# Mutating a helical minibinder against Cas2

The binder covers a mixed surface of helix, strand and loop on the CRISPR-associated endoribonuclease Cas2 from Chromatiaceae. It is a three-helix design of 76 residues.

Target sequence: MAFYLVCFDITEDRARYRVGAALLDYGTRVQRSVFEIEVPSGAELERLREAISQELAEDDDCRFYALCKTCRRRSTDTNGERVAYLPAAVLI

Starting binder: NKEEELKFIRRKAKEFIEKLIDNGLDKLAEEFLEAFEKVVRKLRKTDSPEKQEKIVEKFKEIMKEFRKEIEEAKKN

All structures and binding outcomes here are computed, and none has been measured. Every mutation is in the binder.

## A13->N + K14->F

In helix 1, A13 grazes target L24, while K14 lies against target A21, L24 and D25, forming a salt bridge with D25. Where does this variant land relative to the starting design?

Below it in predicted binding, with no reliable pose. Phenylalanine cannot pair with aspartate, a plausible cost, though asparagine may contribute.

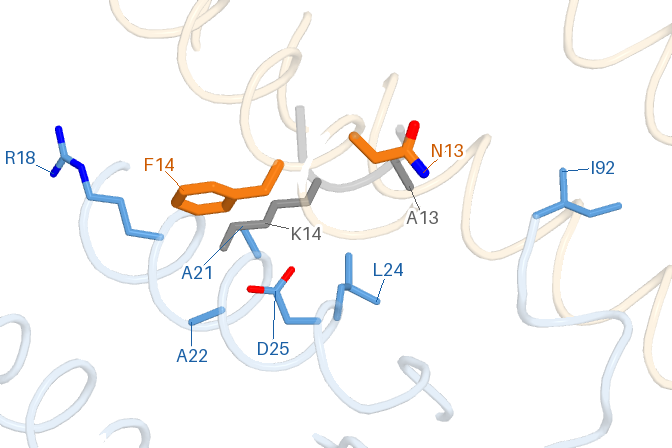
K14->F + A13->N near target A21, L24 and D25, with old side chains gray, new ones orange and target residues blue. Here and below, any dashes link polar atoms that lie close in one sampled model; the text follows the consensus of the predictions, so the two can differ.

## E30->W + R44->Y

In helix 2, E30 hydrogen-bonds to target Y17 and pairs with target R29 and R32. R44 pairs with target E36 and hydrogen-bonds to the target's Y85 backbone. How does the variant stack up against the starting design?

Behind it in predicted binding, and its placement is uncertain. The aromatic rings probably cannot replace the charged interactions.

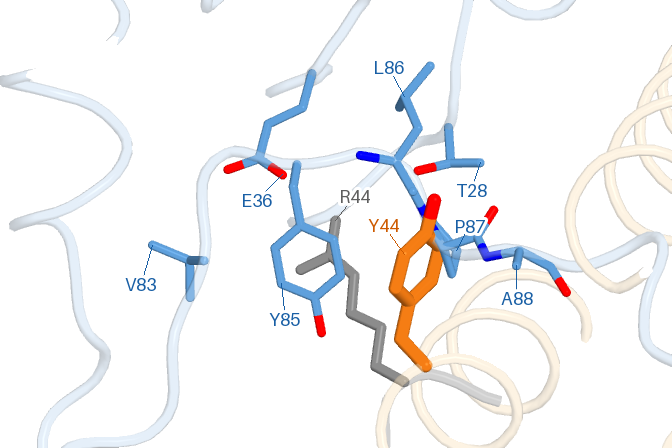
R44->Y, overlaid on the earlier pose, near target E36, Y85 and P87.

## I21->E + Q52->Y

I21, in helix 1, packs against target R14, Y17 and R18. Q52, in helix 3, has no lasting contact. Can these mutations be made without losing binding?

No, binding is expected to drop, and no dependable pose emerges. Despite the nearby arginines, position 21 may need a nonpolar side chain.

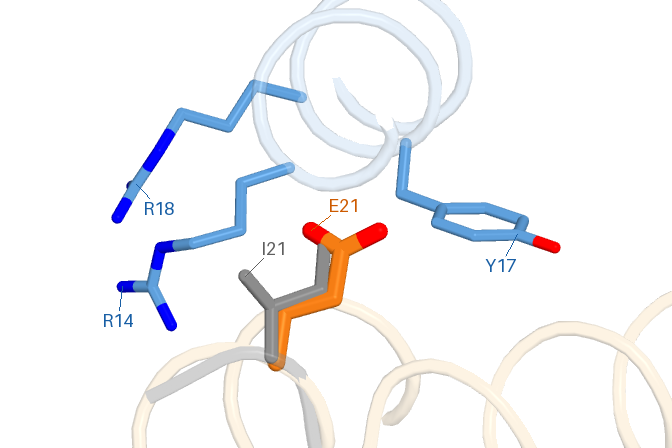
I21->E, overlaid on the earlier pose, near target R14, Y17 and R18.

## K14->I + F36->S

K14 pairs with target D25, and F36, in helix 2, only brushes target L24. Do these mutations do anything to binding?

Yes, they are predicted to weaken it, leaving the pose unresolved. The salt bridge is again impossible, and losing the large F36 could also loosen the binder's own fold.

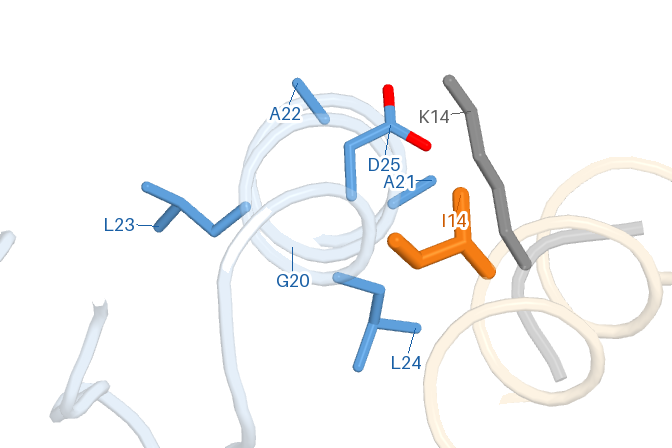
K14->I, overlaid on the earlier pose, near target A21, L24 and D25.

## L43->F + E53->A

L43, in helix 2, rests on target A89. E53, in helix 3, makes no steady contact. Where does this variant land relative to the starting design?

Below it in computed binding. With no trustworthy pose, the contacts cannot tell which mutation is responsible.

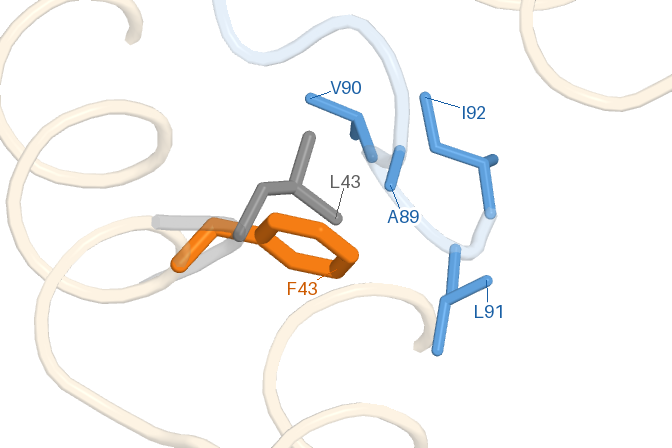
L43->F near target A89, V90, L91 and I92.

## R10->K + V40->T

R10, in helix 1, lies against target L24 and G27 and hydrogen-bonds to the L24 backbone. V40, in helix 2, packs against target T28 and P87. How does the variant compare with the starting design?

It falls behind in predicted binding and cannot be placed with confidence. Lysine offers fewer hydrogen-bond donors and threonine makes a nonpolar contact more polar; either could matter.

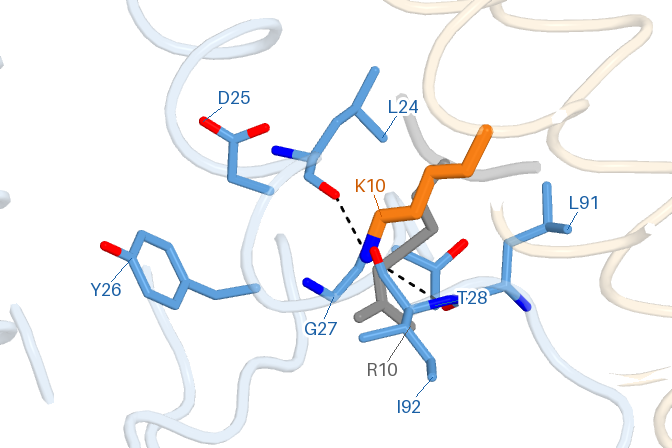
R10->K near target L24, G27 and T28.

## E3->R + D26->F

E3, in helix 1, has no stable contact. D26, in helix 2, sits close to target D13. Will binding survive these mutations?

Yes, it is predicted to improve greatly, and this becomes the best design so far. F26 packs against target D13, R14 and Y17, although binder I21 loses its packing on R14. R3 makes no steady contact. Replacing repulsion between aspartates with aromatic packing is the likeliest explanation, but neither mutation is tested alone.

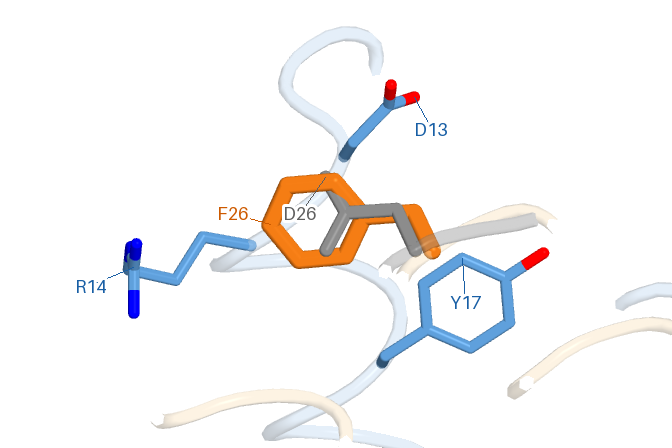
D26->F near target D13, R14 and Y17.

## R44->Q + E53->G

R44 pairs with target E36, hydrogen-bonds to the target's Y85 backbone and packs against Y85 and P87. E53 has no regular contact. Do the mutations affect binding?

Not really: the prediction is neutral, and neither is kept. Q44 loses the salt bridge but retains the packing and hydrogen bonding to the Y85 backbone, suggesting that charge is dispensable here.

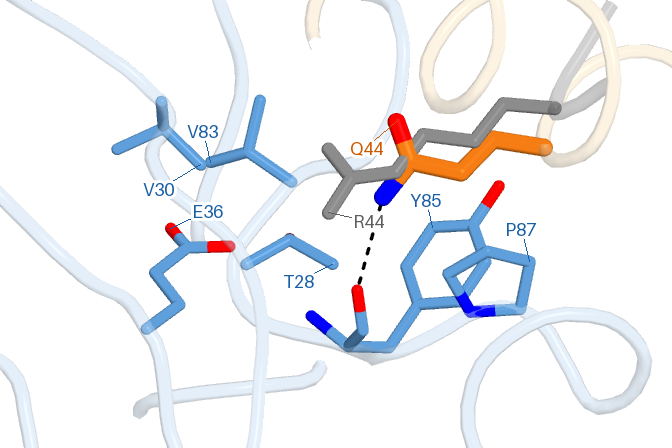
R44->Q near target E36, Y85 and P87.

## L6->Y + D22->E

In helix 1, L6 rests on target A89, and D22 now only grazes target R14. Where does the variant land relative to the best design so far?

On par in predicted binding, so it is not adopted. Y6 packs against target P87 instead, apparently an even trade, and E22 remains at the fringe of R14.

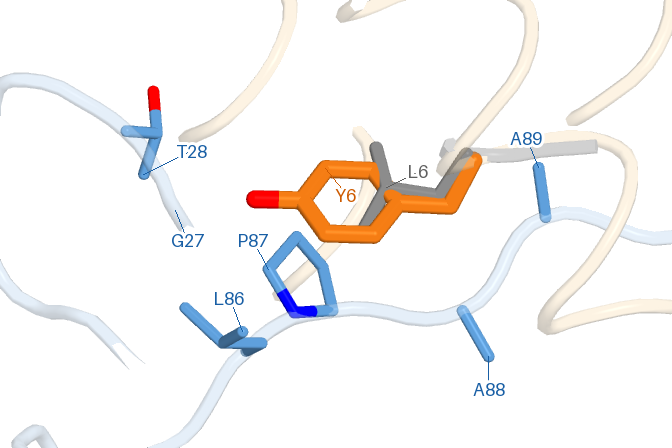
L6->Y near target P87, A88 and A89.

## I9->L + I21->V

I9, in helix 1, has no steady contact. I21 packs against target Y17 and R18, and its backbone hydrogen-bonds to target R14. How does this variant stack up against the best design so far?

Ahead of it in predicted binding, and both mutations carry forward. V21 keeps the hydrogen bond and packs against R14 and Y17, while binder E5 gains contact with target V90. The smaller valine may fit better beside F26, though L9, still without a target contact, could help through the fold.

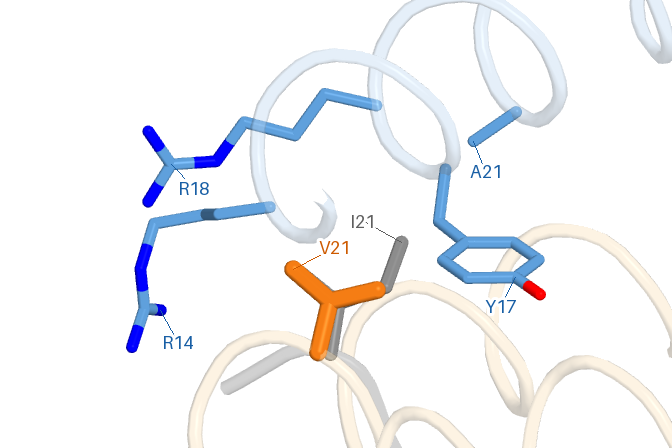
I21->V near target R14, Y17 and R18.

## L43->F + R44->K

L43 now lacks a steady contact. R44 engages target E36, P87 and the Y85 backbone. Can both be changed without losing binding?

Yes, binding is expected to improve, and both mutations are kept. K44 preserves those interactions and adds packing on Y85. Binder K2 and R3 now reach target P87 and A88, and binder K45 pairs with target E81, while binder E5 leaves target V90 and L91.

The gain may reflect better seating against this loop. F43 has no steady contact, so its share is unclear, but it is tolerated here despite appearing in an earlier variant that ranked lower.

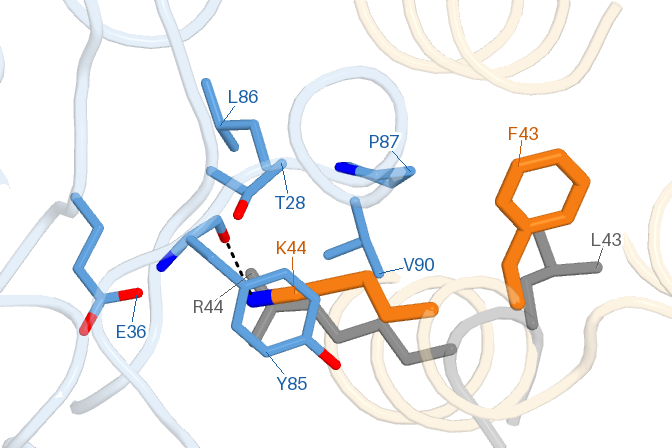
R44->K + L43->F near target E36, Y85 and P87.

## E37->S + V40->I

In helix 2, E37 packs against and forms a salt bridge with target R29, while V40 touches target T28. Do these mutations do anything to binding?

Yes, they weaken it in the prediction, and are dropped. S37 hydrogen-bonds to the R29 backbone, and I40 adds contact with target P87. Binder E34 switches from target R32 to R29, while binder K2 and R3 lose their loop contacts. The new interactions apparently fail to offset the losses.

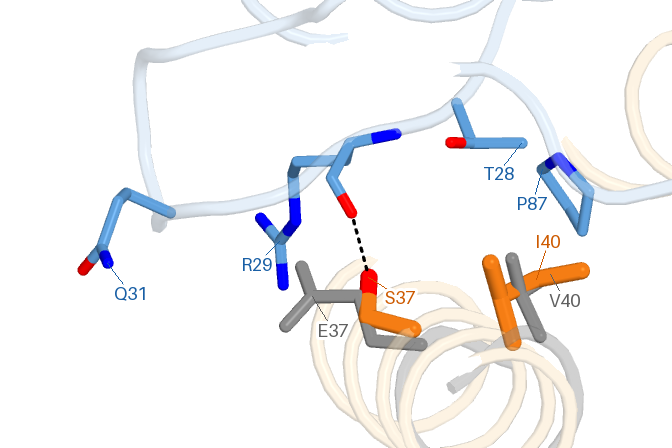
E37->S + V40->I near target T28, R29 and P87.

## L6->I + F16->L

L6 now packs against target P87. F16, in helix 1, makes no lasting contact. Where does this variant land relative to the best design so far?

Below it in modelled binding, so it is set aside. I6 touches target A89 instead, binder K2 loses P87, and binder K45 loses target E81. Altered branching at position 6, or changed internal packing at 16, may unsettle the fit against the loop.

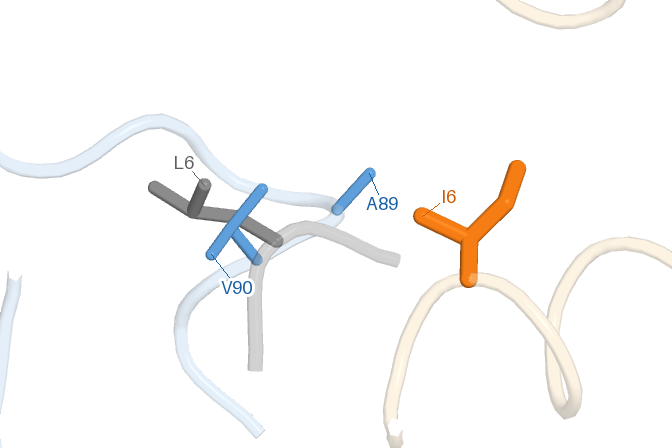
L6->I near target A89 and V90, with the old binder overlaid on the new pose.

## E18->L + E37->S

E18, in helix 1, just brushes target A21, and E37 pairs with target R29. How does the variant compare with the best design so far?

It trails in predicted binding and is not kept. L18 packs against A21 and S37 hydrogen-bonds to the R29 backbone, but binder E34 loses target R32 and binder K2 loses target P87. Both variants with S37 rank lower, which suggests, without isolating it, that the glutamate matters.

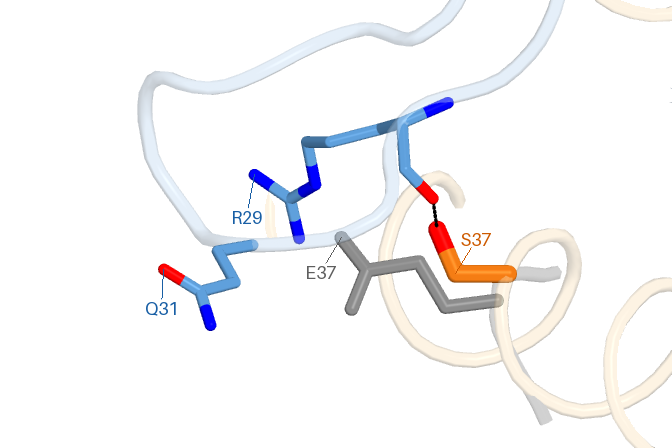
E37->S near target R29 and Q31.

## R3->Q + A13->S

R3 rests on target A88, and A13 grazes target L24. Can these mutations be made without sacrificing binding?

No, binding is predicted to drop, and both are discarded. Q3 touches target L91 instead, and S13 still only grazes L24. Binder V40 gains target P87 as binder K2 loses it. The start of helix 1 may sit less well, or serine may destabilize that helix.

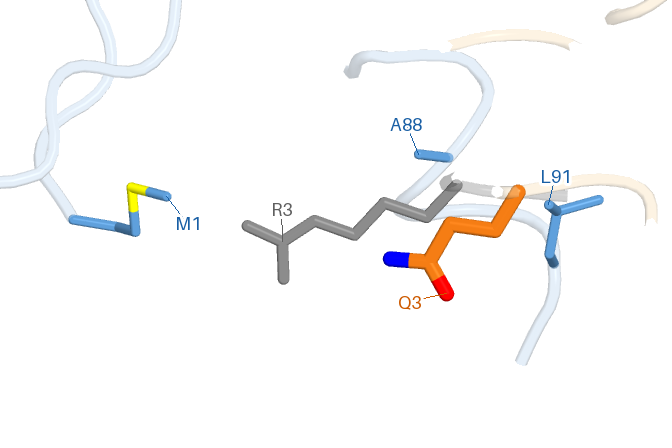
R3->Q near target A88 and L91.

## K44->H + E61->K

K44 pairs with target E36, hydrogen-bonds to the target's Y85 backbone and packs against Y85 and P87. E61, in helix 3, has no steady contact. Does binding change?

Yes, it is predicted to weaken sharply, and the variant is dropped. H44 only skims Y85, and binder L6 loses P87. Uncharged glutamine was tolerated earlier, so histidine's shorter, stiffer shape is a likelier cause than charge alone. K61 makes no stable contact but could contribute indirectly.

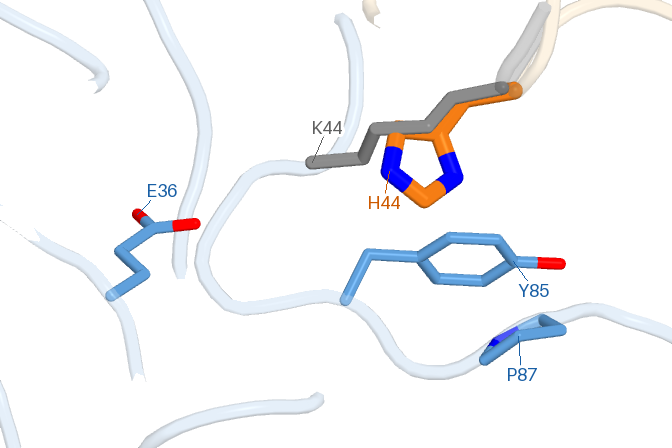
K44->H near target E36, Y85 and P87.

## E30->L + K44->Y

E30 hydrogen-bonds to and packs against target Y17, and pairs with target R29 and R32. K44 engages target E36, Y85 and P87. Where does this variant land relative to the best design so far?

Far below it in predicted binding, so neither mutation stays. The pose shifts: L30 touches target Y17 and G20, Y44 moves to target A89, and binder K2, R3 and L6 lose their contacts at target P87 and A88. Removing both polar anchors probably lets the binder slide, though their separate costs are unknown.

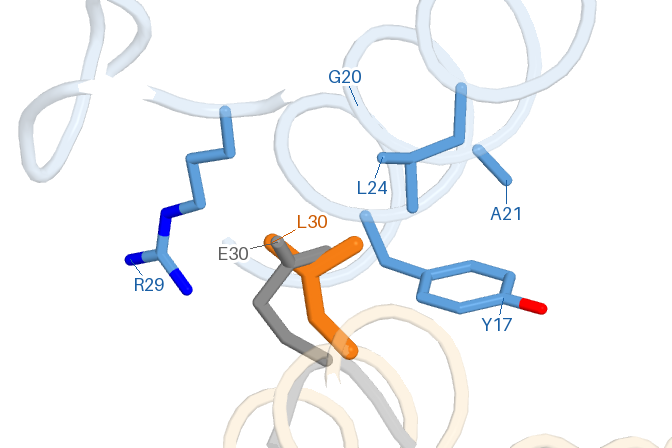
E30->L near target Y17, G20 and R29, with the old binder overlaid on the new pose.

## The final design

The best design overall carries E3->R + I9->L + I21->V + D26->F + L43->F + R44->K. Its interface is confidently modelled, and its predicted binding is far better than at the start.

Final binder: NKREELKFLRRKAKEFIEKLVDNGLFKLAEEFLEAFEKVVRKFKKTDSPEKQEKIVEKFKEIMKEFRKEIEEAKKN

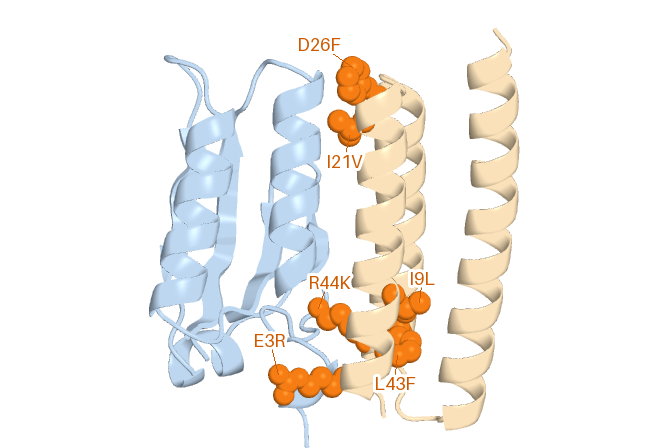
The final complex, with the target pale blue, the binder pale orange and side chains that differ from the start as orange spheres.

## What this target wants from a binder

Around target D13, R14 and Y17, the predictions favor nonpolar packing: phenylalanine at binder position 26 and valine at 21, supported by binder A29 and L33. Acids at 21 or 26 appear unfavorable.

Nearby, they favor complementary charge. Binder E30, E34 and E37 meet target R29 and R32, and binder K14 meets target D25. Variants with nonpolar residues at 14 or 30, or serine at 37, all rank lower.

At the target's Y85 to A88 loop, they favor a flexible hydrogen-bond donor at binder position 44, with lysine in the best design, and disfavor histidine or tyrosine there. Binder K2, R3 and L6 pack against this loop, binder K45 pairs with target E81, and binder R10 and V40 cover target T28. Because the mutations come in pairs, these preferences are inferences, but the predictions generally favor keeping the polar anchors over trading them for more nonpolar contact.